# Nanobody variants against ribosomal protein bS6c

The target is small ribosomal subunit protein bS6c from Eustigmatophyceae: MKNSLSRYESLLIFSSDYSPKQLRFLGYYYAKTLREWGASKIHVRYRGKRSLSYNIKGAKIGDYIELRFNLLPSNLSLYQSLIKLDNHALRSFTRKKTTNIKFVSL

The starting nanobody, numbered sequentially rather than by an antibody scheme: QVQLQESGGGLVQAGGSLRLSCTTSGFTSSIIILSWFRQAPGEEREFVGRINVESGKTRYADSVKGRFTISRDNAKNTFYLQMNSLKTEDTAVYYCAALLYSTPRTYWGQGTQVTVSS

Computed backbone of the complex, before any changes:
């Protein structure tokens, strides 16, 4: 029995110099790599040009690819290291999907 | 077989210039991205710059902007890294790397040493 896989959402932001064909291939590139590392339930969504806002004032506009996947937490560092090393994305944001603590009803 | 071979490394004085070449062969499909990386002794490999082969657009690490330029020859099988105003901290083994449409993997060259003396 596999220990608990965690669910992740990962948003990758690319410079606007990638063509639609290149963006599709980059999504496939990361998805296939994740599968080789044991990811499952991999979904890739090509979100087009978008802005992303935080509490900081630096909203970014770029081409956005969203990946959702199940992965062992210990293997997430492989994914994050790949993104840093290959430097295809300008920015990445990866978050773990959490569940509510159930001591309190709801 | 896809092969990349770097050349043009050597010893150069600070403030000088050097041009590296990356000769590519054995491709079964178009290159998406050709990148240059470098690794100094005891350090992690670091991004230097890349060229999007389709658009010709380039992107560089902040540490090399304005000093380094990536270009491609007319035959499209050789890529260059022109390095100007070299500093001692540019000393490293330089690698070229390619991402191709045919296989979602990165292909790496063997590296060429650049040594910048003061």
């Amino acid at each position: 029995m596999k220990n608990s896989l965690s669910r992740y959402e990962s948003l990758l932001i690319f410079s606007s110099d990638y063509s639609p064909k290149q963006l599709r291939f980059l999504g496939y590139y990361y998805a296939k790599t994740l599968r080789e590392w044991g990811a499952s339930k991999i979904h890739v969504r090509y979100r087009g040009k978008r802005s992303l806002s935080y509490n900081i004032k630096g909203a970014k506009i770029g081409d956005y690819i969203e990946l959702r996947f199940n992965l062992l937490p210990s293997n997430l560092s492989l994914y994050q290291s790949l993104i840093k090393l290959d430097n295809h994305a300008l920015r990445s944001f990866t978050r773990k999907k959490t569940t509510n603590i159930k001591f309190v009803s709801l | 077989q896809v092969q990349l071979q770097e050349s043009g490394g050597g010893l150069v004085q600070a403030g000088g210039s050097l041009r590296l070449s990356c000769t590519t062969s054995g491709f079964t499909s178009s290159i998406i991205i050709l990148s240059w990386f470098r690794q100094a002794p005891g350090e992690e490999r670091e991004f230097v710059g890349r060229i999007n082969v389709e658009s010709g657009k380039t992107r560089y690490a902040d540490s090399v902007k304005g000093r380094f330029t990536i270009s491609r020859d007319n035959a499209k099988n050789t890529f260059y890294l022109q390095m100007n105003s070299l500093k001692t901290e540019d000393t490293a083994v330089y690698y070229c790397a390619a991402l191709l449409y045919s296989t979602p993997r990165t292909y790496w060259g063997q590296g060429t040493q650049v040594t910048v003396s003061s």

Every structure and binding effect described here is a computed prediction, not a measurement.

## CDR3 position 101

Trial 1 makes the replacement Y101F, and the predicted binding call is a loss. Binder Y101 lies against target K21, Q22 and F25. Phenylalanine keeps K21 and F25 but lets go of Q22, suggesting that the tyrosine hydroxyl helps the ring engage this polar neighbour.

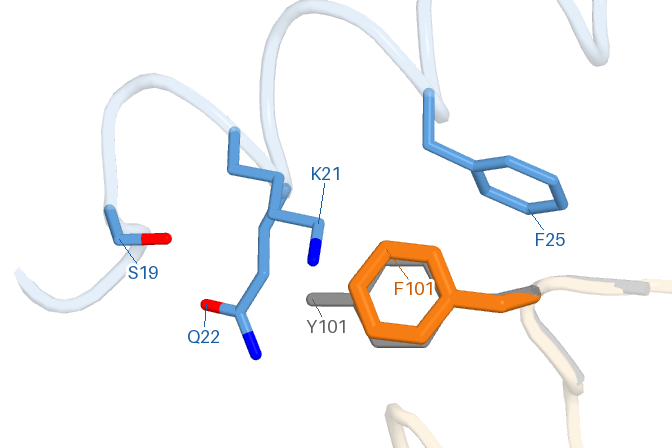
Y101F beside target S19, K21, Q22 and F25, with the old side chain gray, the new one orange and target residues blue. These views use one predicted model apiece and draw its polar contacts as dashes; a bond that most other predictions lack is treated as absent in the text.

As a result of Y101G in trial 2, predicted affinity decreases. Glycine only grazes target F25 and no longer reaches K21 or Q22. Losing the ring probably costs buried surface and may loosen the loop. The starting design remains the incumbent.

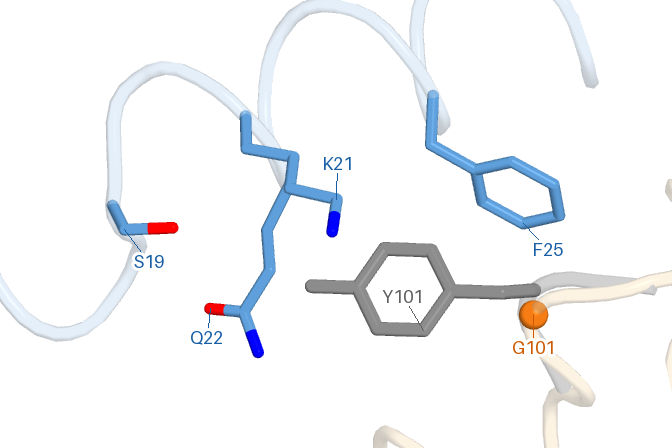
Y101G with target S19, K21, Q22 and F25.

## The CDRs around target Y18, F25 and Y29

The computed verdict on I33V in trial 3 is improved binding, and V33 is carried forward. In CDR1, isoleucine touches target Y18 and H88, whereas valine keeps only Y18. The shorter side chain may let its neighbours settle: the binder's I32 backbone gains a hydrogen bond to target Q22, and binder R50 trades its bond to target Y18 for one to the D86 backbone.

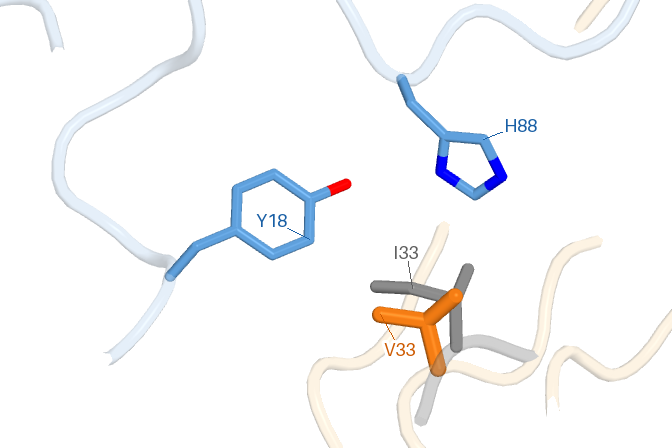
I33V with target Y18 and H88.

After N52S/L99I in trial 4, the interface is predicted to be much less stable. In the incumbent, CDR2 residue N52 hydrogen-bonds to target Q22 and the D17 backbone, while CDR3 residue L99 rests on target Y29. The variant cannot be placed reliably on the target, so its contacts offer no explanation, and neither replacement can be blamed alone.

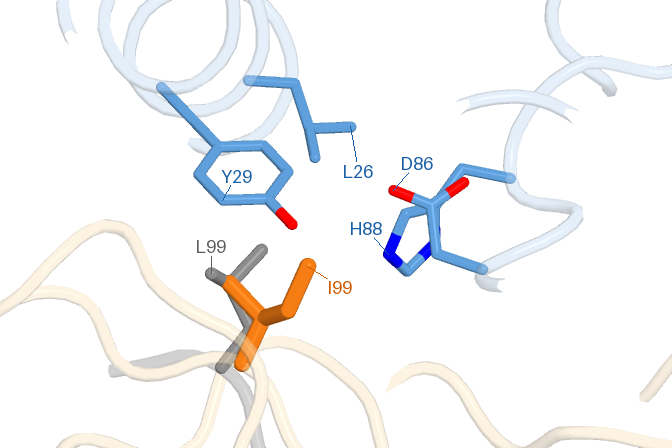
L99I with target L26, Y29, D86 and H88.

The binder with L99Q/R105V, trial 5, is expected to bind far less avidly than the incumbent. Again no dependable bound arrangement emerges. Binder R105 only brushes target Y29 beforehand, whereas L99 packs against it, so putting a polar amide at 99 is a plausible cause, though it is not tested separately.

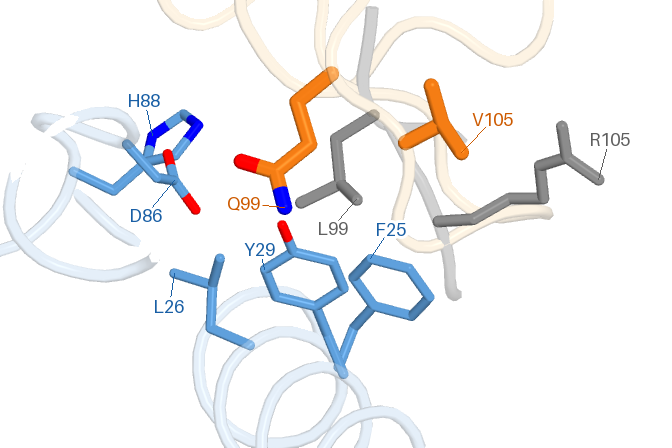
L99Q/R105V with target F25, L26, Y29, D86 and H88.

Given I32F in trial 6, the binder is predicted to bind about as before. Isoleucine in this CDR1 position contacts target Q22 and F25, and the larger ring adds Y18 and L26. Losses may offset that reach: the backbone hydrogen bond to target Q22 disappears, and binder V33 leaves target Y18. The incumbent keeps I32.

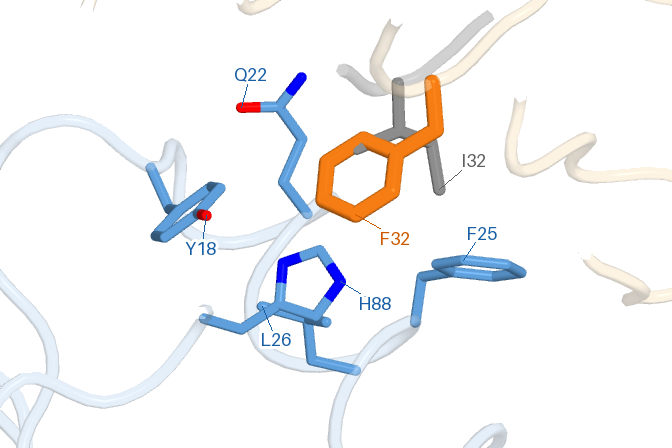
I32F with target Y18, Q22, F25, L26 and H88.

For N52I/P104A in trial 7, the predicted call is a gain, and both replacements join V33 in the incumbent. Binder position 52 exchanges its hydrogen bonds for packing against target D17 and Y18. In CDR3, A104 keeps proline's contacts with target Y28 and K32 but touches F25 instead of Y29. Binder R50 also forms a salt bridge with target D17. Nonpolar cover for Y18 and the new charge pair may both help, but the credit cannot be divided between the replacements.

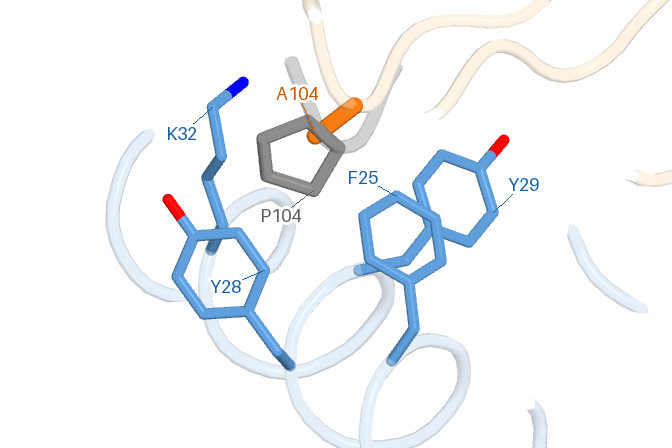
P104A with target F25, Y28, Y29 and K32.

With V33T/E54H in trial 8, computed affinity falls sharply. Threonine touches target Y18 and H88 just as valine now does, but brings a hydroxyl that may be costly to bury. In CDR2, histidine loses the hydrogen bond that E54 makes to target Q22, and the salt bridge from binder R50 to target D17 also breaks. Either replacement could be responsible.

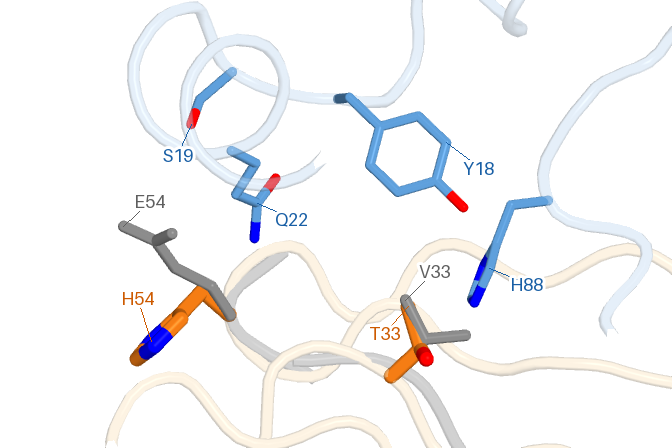
V33T/E54H with target Y18, S19, Q22 and H88.

Trial 9 repeats I32F, and the modelled verdict is improved binding, so F32 enters the incumbent. Here I32 touches only target F25, while phenylalanine spans Y18, Q22, F25 and L26. Binder Y101 also gains a hydrogen bond to target Q22. The backbone bond forfeited in trial 6 is already absent, which may explain why the same ring now pays off.

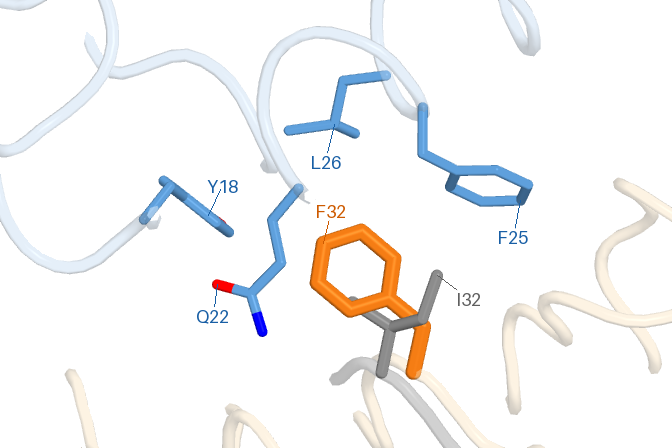
I32F with target Y18, Q22, F25 and L26.

## CDR3 positions 100 and 101, with CDR2

After L100S in trial 10, the modelled interface is about as stable as before, and the incumbent stands. Leucine and serine both merely skim target F25, so this position seems to contribute little whether it is greasy or polar.

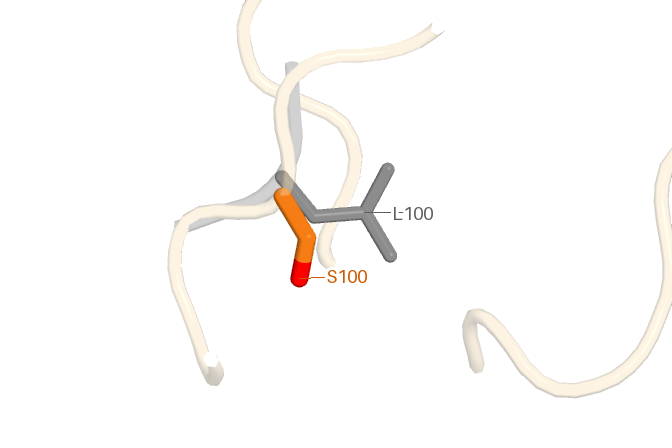
L100S, with no target residue near enough to draw.

The binder with I52T/Y101H, trial 11, should by prediction bind much less avidly than the incumbent. Threonine gives up isoleucine's packing on target D17 and Y18 for glancing contact with Y18 and Q22. Histidine still meets target F25 but lacks tyrosine's hydrogen bond to Q22. Weakening both loops together may account for the size of the loss.

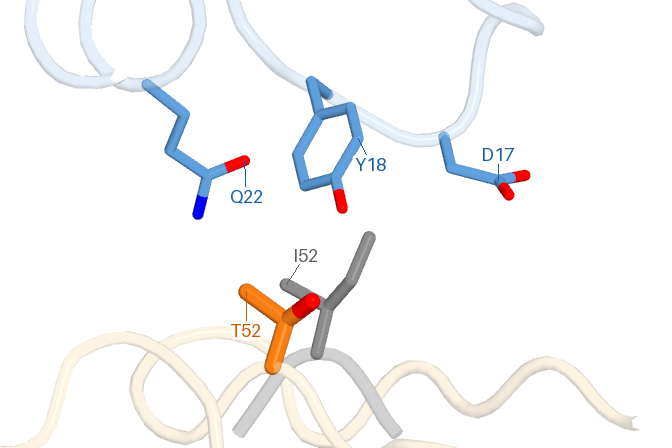
I52T with target D17, Y18 and Q22.

## CDR1 and CDR2 beside target Y18 and H88

If the binder is given F32M, as in trial 12, it is expected to bind much the same. Methionine reaches the same target residues as the ring: Y18, Q22, F25 and L26. This patch appears to need nonpolar bulk more than aromaticity. F32 stays.

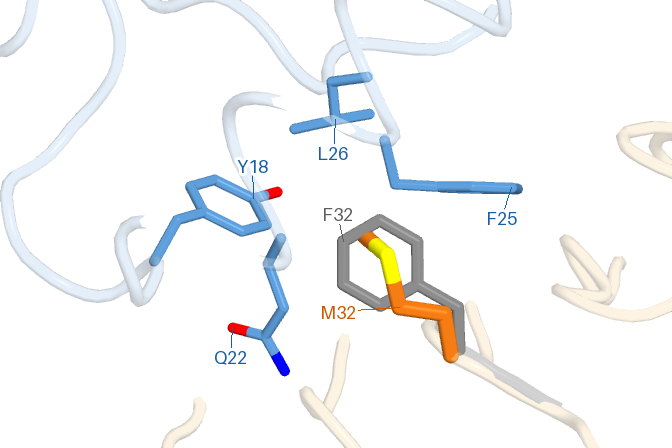
F32M with target Y18, Q22, F25 and L26.

The computed call for I52F/L100V in trial 13 is a loss. Binder F52 holds target Y18 but not D17, while V100, like leucine, hardly meets target F25. The links from binder R50 to target D17 and from binder E54 to target Q22 are lost. The bulky ring may displace its CDR2 neighbours, although the trial does not isolate it.

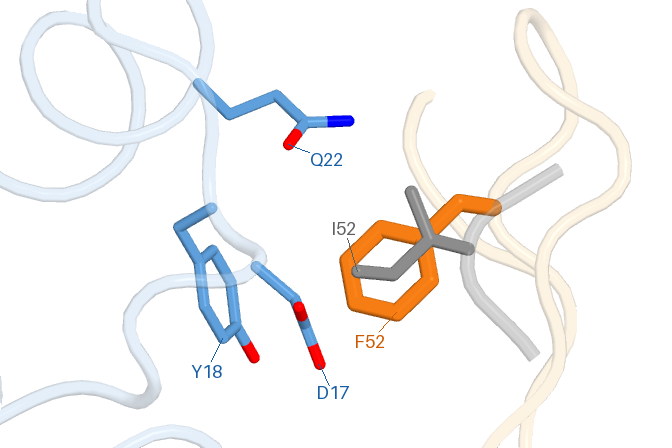
I52F with target D17, Y18 and Q22.

Following V33L in trial 14, predicted affinity roughly holds, and V33 stays. Both side chains rest on target H88. Since leucine is as large as isoleucine, valine's earlier advantage probably reflects shape or surroundings more than size alone.

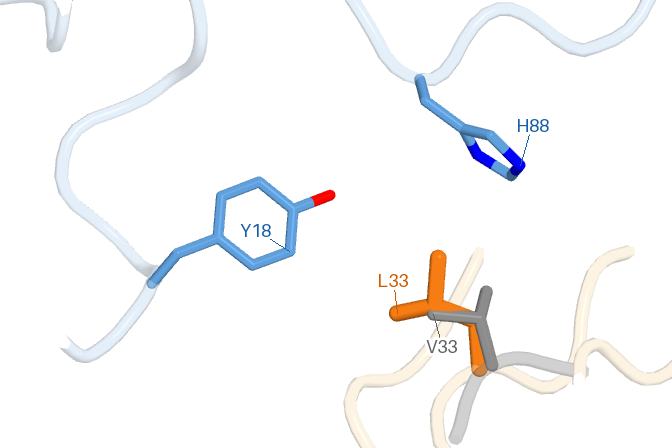
V33L with target Y18 and H88.

## CDR3 along target Y28 to K32

The predicted verdict on A104V/R105K in trial 15 is essentially unchanged binding, and neither is kept. Valine adds target Y29 to alanine's contacts with F25, Y28 and K32, without evident benefit. Lysine preserves arginine's charge and, like it, stays at the fringe of the interface.

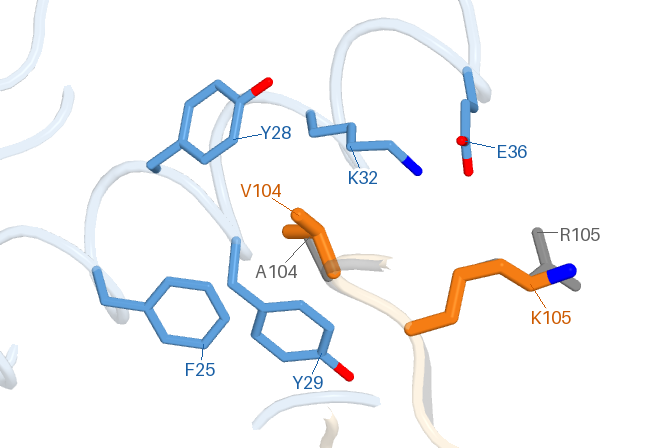
A104V/R105K with target F25, Y28, Y29, K32 and E36.

## Binder position 52 and its surroundings

After I52L/V53A in trial 16, the interface is computed to be about as stable as before, leaving the incumbent in place. Leucine covers target D17 and Y18 as isoleucine does, consistent with their similar size and chemistry. Binder position 53 makes no lasting target contact with either side chain.

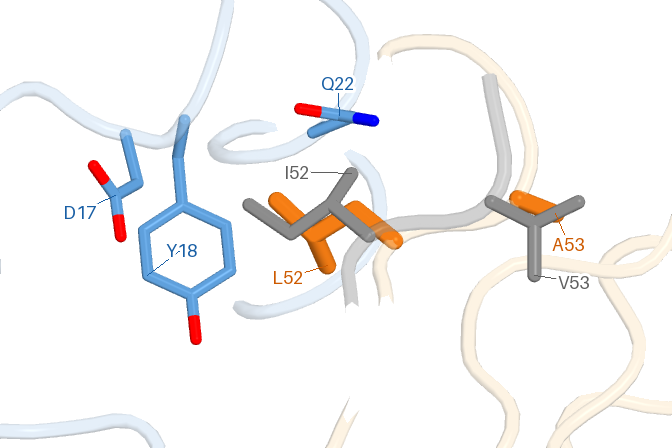
I52L/V53A with target D17, Y18 and Q22.

The binder with V33Y/I52V, trial 17, is expected to bind less avidly than the incumbent. Tyrosine keeps the packing on target H88 and adds a hydrogen bond to it, but the shorter V52 retains only target Y18. Binder R50 loses its salt bridge to target D17, although binder K57 forms one, and binder E54 releases target Q22. Crowding at 33, reduced reach at 52, or both may outweigh the new bonds.

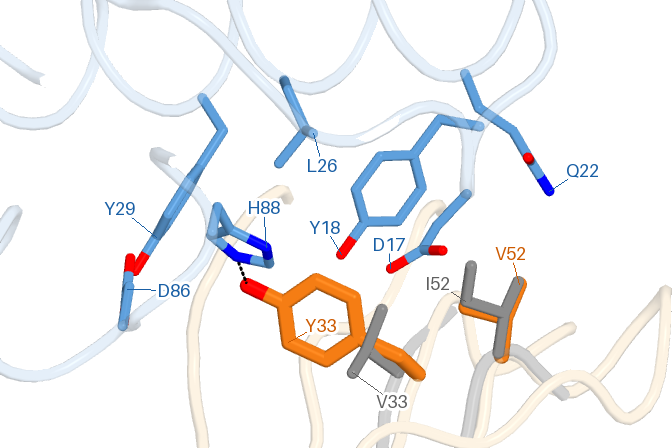
V33Y/I52V with target D17, Y18, Q22, L26, Y29, D86 and H88.

## The whole interface

The best design overall carries I32F/I33V/N52I/P104A and is predicted to bind far better than the start: QVQLQESGGGLVQAGGSLRLSCTTSGFTSSIFVLSWFRQAPGEEREFVGRIIVESGKTRYADSVKGRFTISRDNAKNTFYLQMNSLKTEDTAVYYCAALLYSTARTYWGQGTQVTVSS

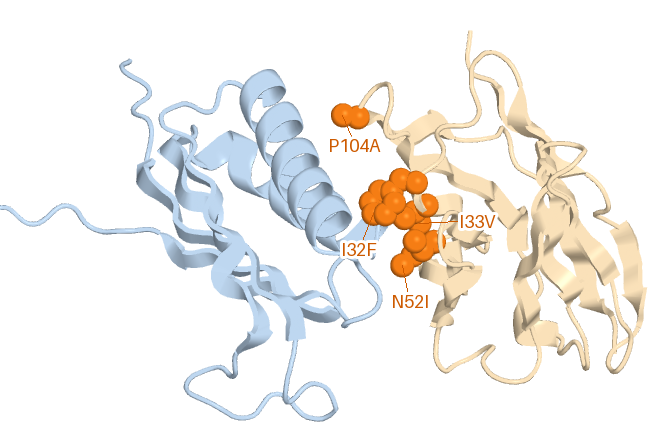
The final complex, with the target pale blue, the binder pale orange and side chains that differ from the start as orange spheres.

The predictions favor nonpolar cover over target Y18, F25, L26 and H88. At binder position 32, that means a large side chain, F or M, though the benefit of F appears only once I52 and A104 are present. Position 33 suits V or L, and position 52 suits I or L, which reach both target D17 and Y18. In CDR3, the favored design has L99 against target F25, Y29 and H88, and Y101 both packing on target F25 and hydrogen-bonding to Q22. A small nonpolar residue, A or V, serves at 104.

Around this core, the modelled binder pairs R50 with target D17, E54 with target Q22, R59 with target N87 and T106 with target Y29. Its framework residues F37, R45 and F47 lie along target L85 to N87. Of these supporting positions, only 54 is varied. Binder positions 53, 100 and 105 appear to have some latitude.

The predictions argue against replacing Y101 with F or G. They also disfavor the variants with S, T, V or F at 52, I or Q at 99, T or Y at 33, or H at 54 or 101, but each of those comes with a second replacement, so its individual cost is uncertain.